# Mutations in a minibinder against a DUF5678 domain-containing protein

The target is a DUF5678 domain-containing protein from Acidobacteriota.

Target sequence: MTTAAADVRLELLNKAPLDSWVALSEDETRIVAVGATYEEAARKSELAGVSDPVLLKTPKMWLPLSV

Starting binder sequence: SKSLDQLILEAYDKLEEEGITAIIVQKKGDPKILKARLIYAKSKADAERKLDIIEEILSDIRNFMRELGGTLEIEILPN

Computed backbone of the complex, before any changes:
């Protein structure tokens, strides 16, 4: 495992919309889709060519990540 | 009965109350494995303390996953 991979995932979380379902690439290096529901995010991911995304539900609010 | 979505939102509320930044993720192709990832800690000792709290907060989710024949894995992102 490398520090660079972890840094990329932190930056993706900072870019991700709140209170949303977010689909990441299988290696978790890119946001490939966003939806209001799990199904929407998964469907958009499939359309973008990623059939096995990592899905997450973002909270309504993040704590400061870099303070 | 509570859904997994509700349990995740409740866990996020408790994590916020404790000042812990963590996410809960799931790979679509492996839905029986849920992962919780600690995102930020000031030090290794702080991370270890926060992991103990995360285990307690996520106990309901772990039990939910076990009833589905699945599991909850807890991870630290490298600093």
């Amino acid at each position: 495992m490398t520090t660079a991979a972890a840094d990329v995932r932190l930056e993706l979380l900072n870019k991700a919309p709140l209170d949303s379902w977010v689909a990441l690439s299988e290696d978790e290096t890119r946001i490939v889709a966003v939806g209001a529901t799990y199904e929407e995010a998964a469907r958009k991911s499939e359309l973008a060519g990623v059939s096995d995304p990592v899905l997450l539900k973002t909270p309504k609010m993040w704590l400061p990540l870099s303070v | 009965s509570k859904s997994l979505d509700q349990l995740i939102l409740e866990a996020y509320d408790k994590l916020e109350e404790e000042g812990i930044t963590a996410i809960i993720v799931q790979k679509k192709g492996d839905p029986k494995i849920l992962k919780a990832r600690l995102i930020y800690a000031k030090s290794k000792a702080d991370a270890e303390r926060k992991l103990d709290i995360i285990e307690e907060i996520l106990s309901d989710i772990r039990n939910f996953m076990r009833e589905l024949g699945g599991t909850l894995e807890i991870e630290i992102l490298p600093n």

All structures here are predicted, and every binding outcome is computed from them rather than measured.

## Step 1: T21A

In silico, the T21A variant's affinity is on par with that of the starting design, the initial reference. Binder Thr21, in strand 1, rests against target Leu65, which alanine only grazes. That contact appears to contribute little, and Thr21 is kept.

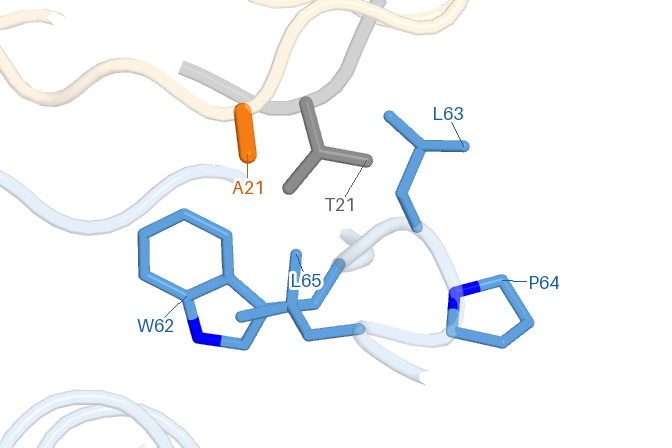
T21A near target Trp62, Leu63, Pro64 and Leu65, with the old side chain gray, the new one orange and target residues blue. Only one of the repeated predictions is pictured each time, with dashes for its possible hydrogen bonds; some don't hold up in repeat predictions, and the text doesn't count them.

## Step 2: I24L

Carrying I24L, the binder is predicted to bind like the reference. Binder Ile24, in strand 1, makes only glancing contact with target Leu56 and Lys57. Leucine, of equal size and similar hydrophobicity, brushes these and target Leu55 just as lightly. The reference is unchanged.

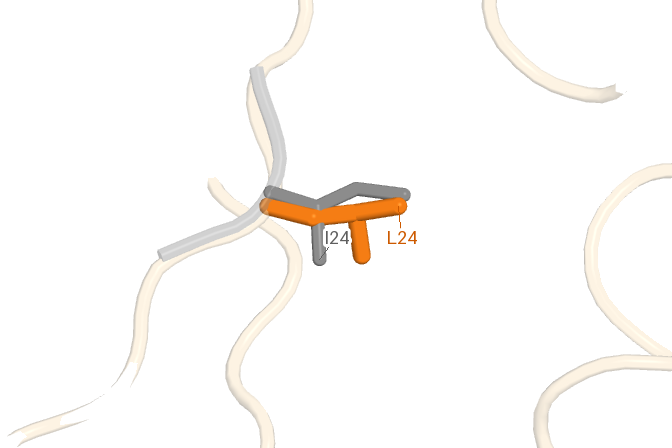
I24L, with no target residue close enough to be drawn.

## Step 3: G29Y

The modelled effect of G29Y is to reduce binding. Binder Gly29 lies in a loop and hydrogen-bonds through its backbone to target Asp52, whereas the tyrosine variant cannot be placed reliably on the target. The loop may need glycine's conformational freedom or lack room for a ring. Gly29 stays.

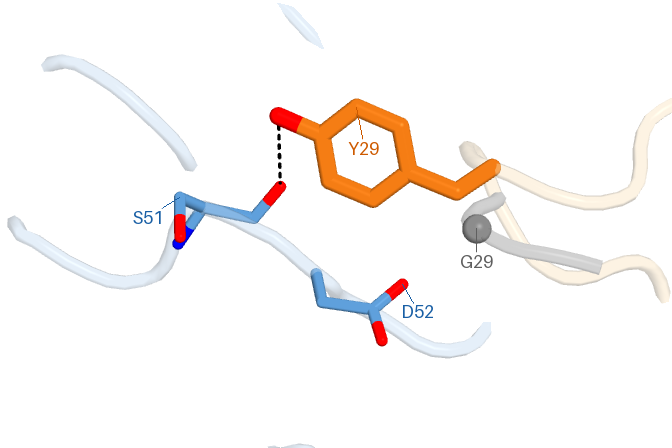
G29Y beside target Ser51 and Asp52.

## Step 4: A22D+V25R

The computed binding call for A22D+V25R is a loss. In strand 1 of the reference, Ala22 skims target Trp62 and Val25 sits against target Val54 and Leu56. The variant's binding mode is uncertain. Both mutations bring charge to nonpolar contacts, which may be costly, but their effects cannot be separated and neither is retained.

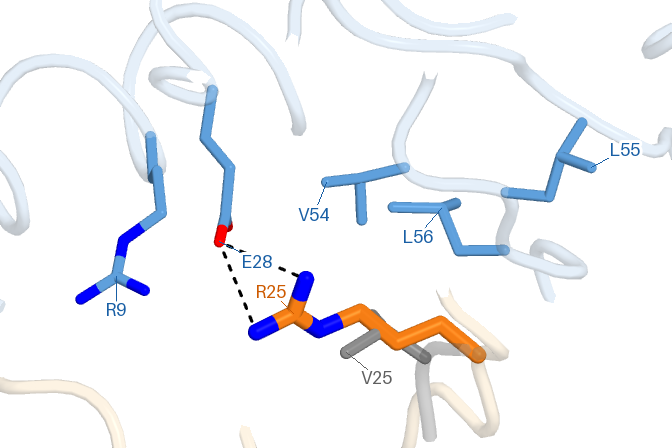
V25R with target Arg9, Glu28, Val54, Leu55 and Leu56.

## Step 5: I76D

I76D renders the binder neither more nor less potent in the prediction. Binder position 76, in strand 3, has no persistent target contact with either side chain. Elsewhere, binder Ile23 gains contact with target Val8 and Leu56, and binder Arg37 is no longer close to target Arg9. These shifts bring no net benefit, and the reference stands.

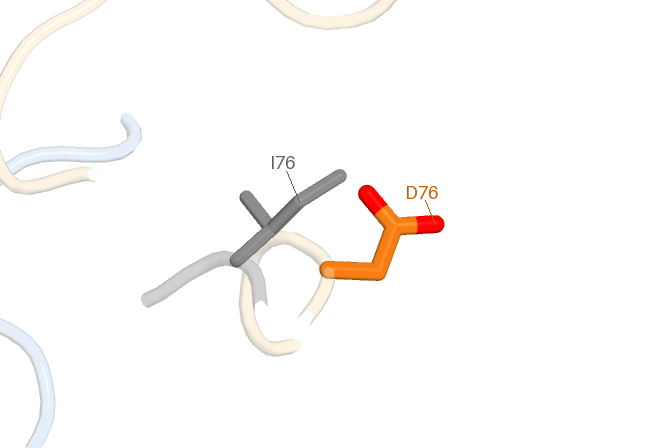
I76D, with the old binder laid onto the new pose and no target residue near enough to draw.

## Step 6: Q26Y

For this binder, Q26Y is expected to hinder binding. Binder Gln26, in strand 1, pairs with target Leu55 through a main-chain hydrogen bond. Tyrosine could in principle keep that bond, yet the variant has no well-defined bound position. One inference is that the bulky ring disturbs the strand pairing. Gln26 is kept.

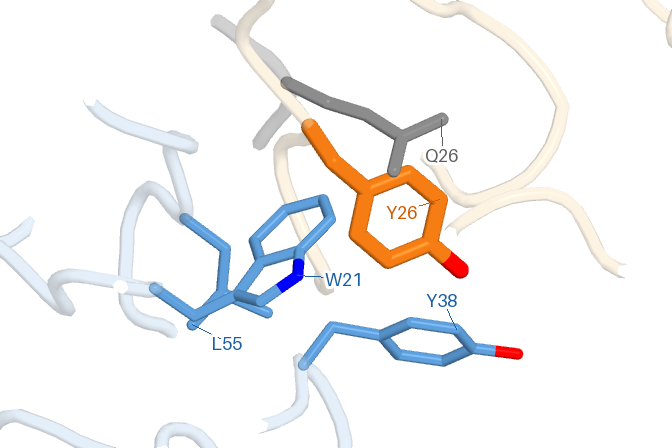
Q26Y with target Trp21, Tyr38 and Leu55.

## Step 7: I24F

In silico, the I24F variant's affinity improves over the reference. Like the isoleucine, binder Phe24 touches target Leu56 and Lys57 only lightly, and it also grazes target Leu55, so its own contacts do not explain the gain. Elsewhere, binder Asp5 forms a salt bridge with target Lys57 and binder Ile23 settles against target Leu56. The larger ring may therefore act indirectly, by adjusting how helix 1 and strand 1 sit. This variant becomes the reference.

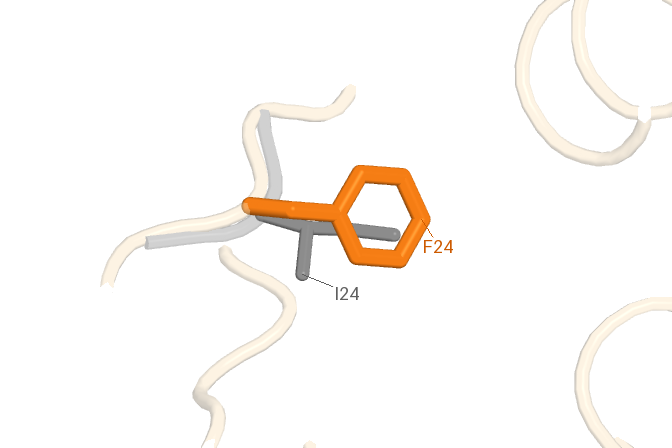
I24F, with no target residue within drawing distance.

## Step 8: D5I+K28S

Carrying D5I+K28S, the binder is predicted to bind far worse than the reference. Binder Asp5, in helix 1, lies against target Trp21, hydrogen-bonds to it and pairs with the charge of target Lys57. Binder Lys28, in a loop, contacts target Ala42 and Pro53 and shares a backbone hydrogen bond with the latter.

The variant yields no trustworthy complex. Isoleucine cannot make aspartate's polar bonds, and serine lacks lysine's long aliphatic stem, so either mutation could be responsible. Both are dropped.

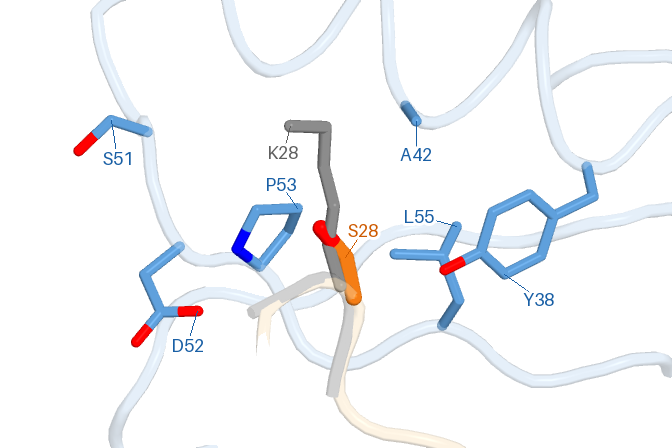
K28S among target residues including Ala42, Asp52, Pro53 and Leu55.

## Step 9: D5I+R37Q

The modelled effect of D5I+R37Q is to reduce binding sharply. Besides losing Asp5, the binder loses Arg37 of strand 2, which forms a salt bridge with target Glu28 while lying near the like charge of target Arg9. The bound arrangement is again unresolved. Two large losses sharing D5I suggest that Asp5 matters, although neither step isolates it. The reference is unchanged.

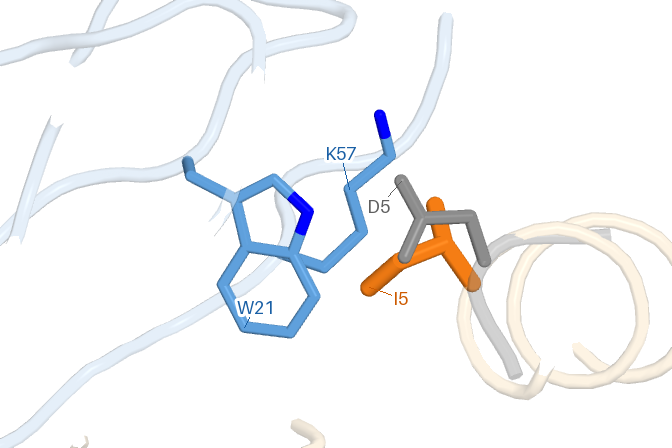
D5I with target Trp21 and Lys57, the variant laid onto the earlier design's pose.

## Step 10: V25E

The computed binding call for V25E is a loss. Binder Val25 contacts target Val54 and Leu56. Glutamate keeps only the second contact and forms a salt bridge with target Arg9, but it also approaches the negative charge of target Glu28, which loses its salt bridge to binder Arg37. In this background the costs seem to outweigh both the new bridge and new contacts from binder Ile8 and Lys27 to target Trp21 and Val54, respectively. The variant is set aside.

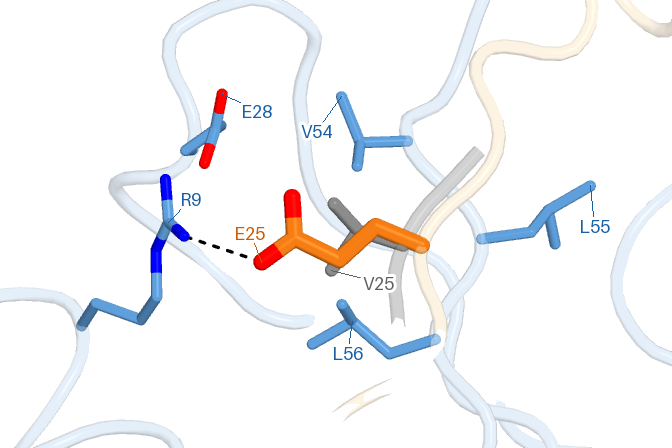
V25E with target Arg9, Glu28, Val54, Leu55 and Leu56.

## Step 11: R49K

R49K leaves the binder's predicted potency about where it is. Binder position 49, in helix 2, makes no lasting contact with the target as arginine or lysine, and the positive charge is conserved. Arg49 is kept.

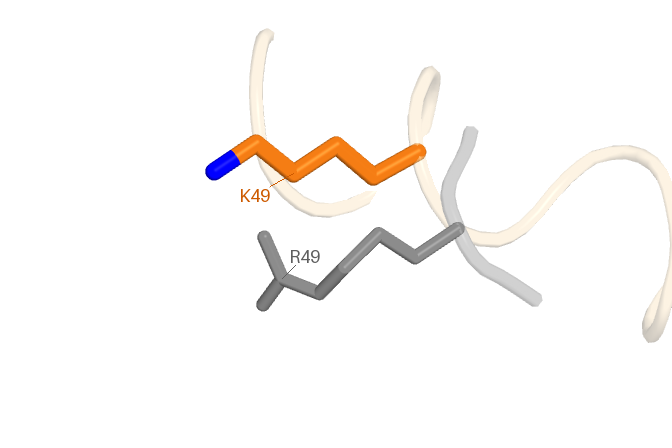
R49K, with no target residue near enough to be shown.

## Step 12: E16S+Q26R

For this binder, E16S+Q26R is expected to hinder binding. Binder position 16, in helix 1, contacts target Leu63 with either side chain. In the current reference, binder Gln26 lies against target Tyr38 and hydrogen-bonds to it. Arginine loses that bond, but keeps the packing and the backbone pairing with target Leu55, and reaches target Trp21. Binder Lys28 also gains a salt bridge with target Glu46.

A charge beside two aromatic rings may be costly to desolvate, but E16S could also contribute. Neither mutation is carried forward.

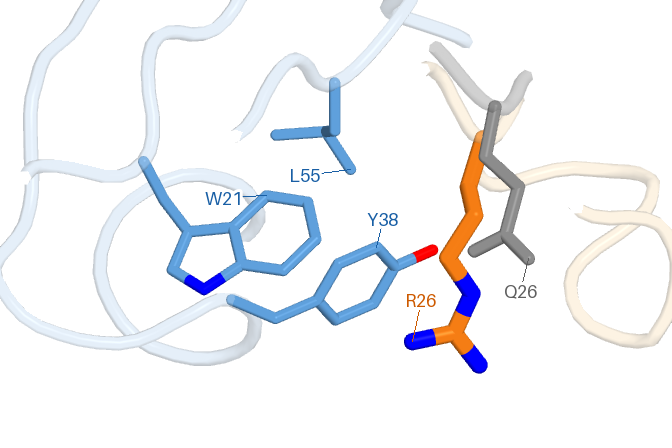
Q26R with target Trp21, Tyr38 and Leu55.

## Step 13: Q26L

In silico, the Q26L variant's affinity is on par with the reference. Binder Leu26 keeps the backbone bond to target Leu55 and nestles against target Trp21 and Tyr38, without glutamine's hydrogen bond to the tyrosine. That bond appears dispensable, or replaceable by nonpolar contact. Gln26 stays.

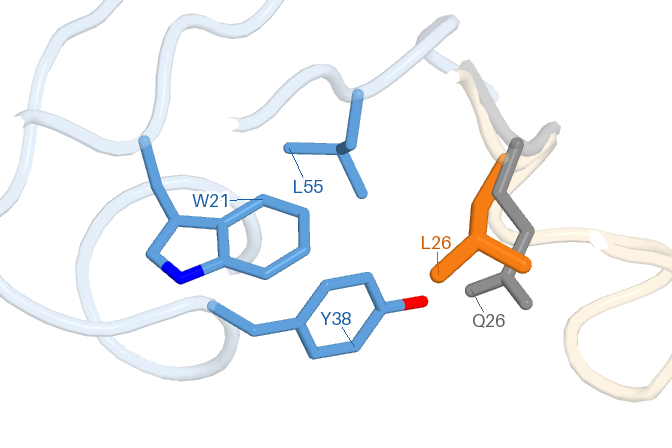
Q26L with target Trp21, Tyr38 and Leu55.

## Step 14: L9M+K28R

Carrying L9M+K28R, the binder is predicted to bind like the reference. In helix 1, binder Met9 keeps leucine's contacts with target Lys57 and Pro59 and adds target Lys60. Binder Arg28 preserves lysine's interactions with target Ala42 and Pro53 and adds target Leu55, while binder Ile23 loses touch with target Leu56. Together these conservative changes offer no evident advantage and are not adopted.

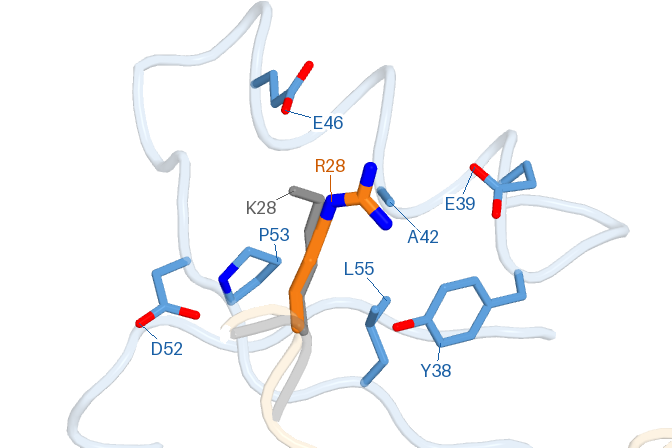
K28R among target residues including Ala42, Glu46, Pro53 and Leu55.

## Step 15: Y12Q

The modelled effect of Y12Q is to boost binding. Binder Tyr12, in helix 1, hydrogen-bonds to the backbone of target Lys57 and leans on target Pro59. Glutamine keeps both interactions and also hydrogen-bonds to the lysine's side chain, plausibly because its amide can donate and accept at once.

Binder Ile8 and Thr21 gain contact with target Trp21 and Trp62, respectively, and binder Asp13 forms a salt bridge with target Lys60. In exchange, target Lys57 loses its salt bridge to binder Asp5 and its contact with binder Leu9, and binder Val25 parts from target Val54. Y12Q joins I24F in the reference.

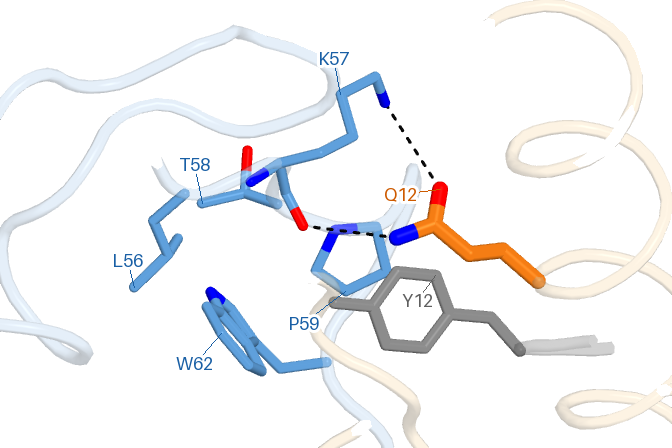
Y12Q with target Leu56, Lys57, Thr58, Pro59 and Trp62.

## Step 16: V25E+R37Q

The computed binding call for V25E+R37Q is a gain. Binder Glu25 keeps valine's contact with target Leu56, adds target Val54 and forms a salt bridge with target Arg9, although it lies near the like-charged target Glu28. Binder Gln37 gives up arginine's salt bridge to that glutamate, but replaces a like-charge approach to target Arg9 with a hydrogen bond. Elsewhere, target Asp52 trades its hydrogen bond to binder Gly29 for contact with binder Lys28, and binder Gln12 leaves target Pro59.

V25E alone is a predicted loss in step 10, so the two mutations probably cooperate in complementing target Arg9. However, R37Q is never tested alone, and the background now includes Y12Q. Both mutations enter the reference.

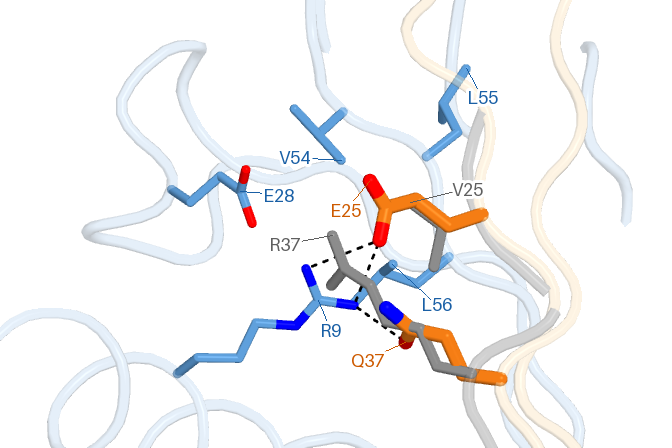
V25E+R37Q with target Arg9, Glu28, Val54, Leu55 and Leu56.

## Step 17: Q12V

Q12V renders the binder far less potent in the prediction. Binder Gln12 hydrogen-bonds to both the backbone and side chain of target Lys57, whereas the short, nonpolar valine has no sustained target contact. Renewed packing of binder Asp5 against target Trp21 does not compensate. Tyrosine and glutamine both reach the lysine's backbone, which suggests that this bond is an important anchor. Gln12 is retained.

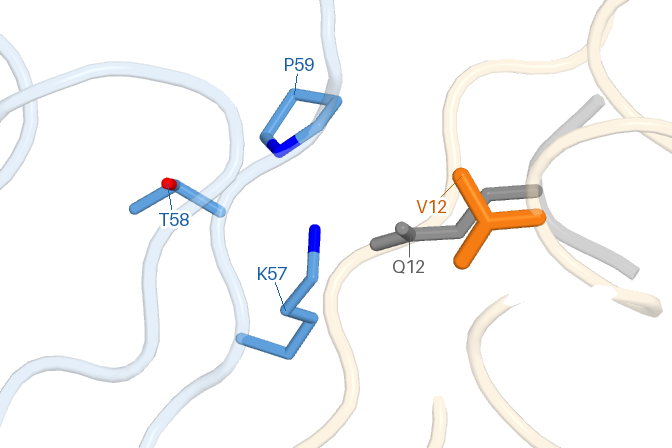
Q12V with target Lys57, Thr58 and Pro59.

## Final design: Y12Q+I24F+V25E+R37Q

The best design of the series is the step 16 variant, which is predicted to bind far better than the start and has a confidently modelled interface.

Final binder sequence: SKSLDQLILEAQDKLEEEGITAIFEQKKGDPKILKAQLIYAKSKADAERKLDIIEEILSDIRNFMRELGGTLEIEILPN

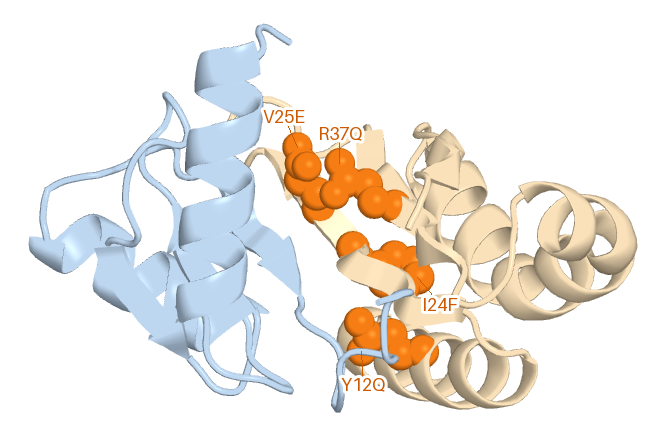
The final complex, with the target pale blue, the binder pale orange and side chains that differ from the start as orange spheres.

The predictions favor a binder that pairs its backbone with the target's, here through binder Phe24, Gln26 and Lys28 opposite target Lys57, Leu55 and Pro53. Alongside, binder Ile23 covers the hydrophobic target residues Leu13, Leu56 and Trp62. On the binder, the models prefer an aromatic ring at position 24, glutamine or leucine at 26, and an amide at 12 long enough to hydrogen-bond to target Lys57. Target Arg9 is best met by an acid at binder position 25 combined with a neutral amide at 37. Binder Asp5, which hydrogen-bonds to target Trp21, is probably worth keeping.

The predictions disfavor a short nonpolar residue at binder position 12, tyrosine at 26 or 29, and glutamate at 25 while Arg37 remains. Isoleucine at 5, serine at 28 and arginine at 25 or 26 are also suspect, though each is seen only alongside a second mutation.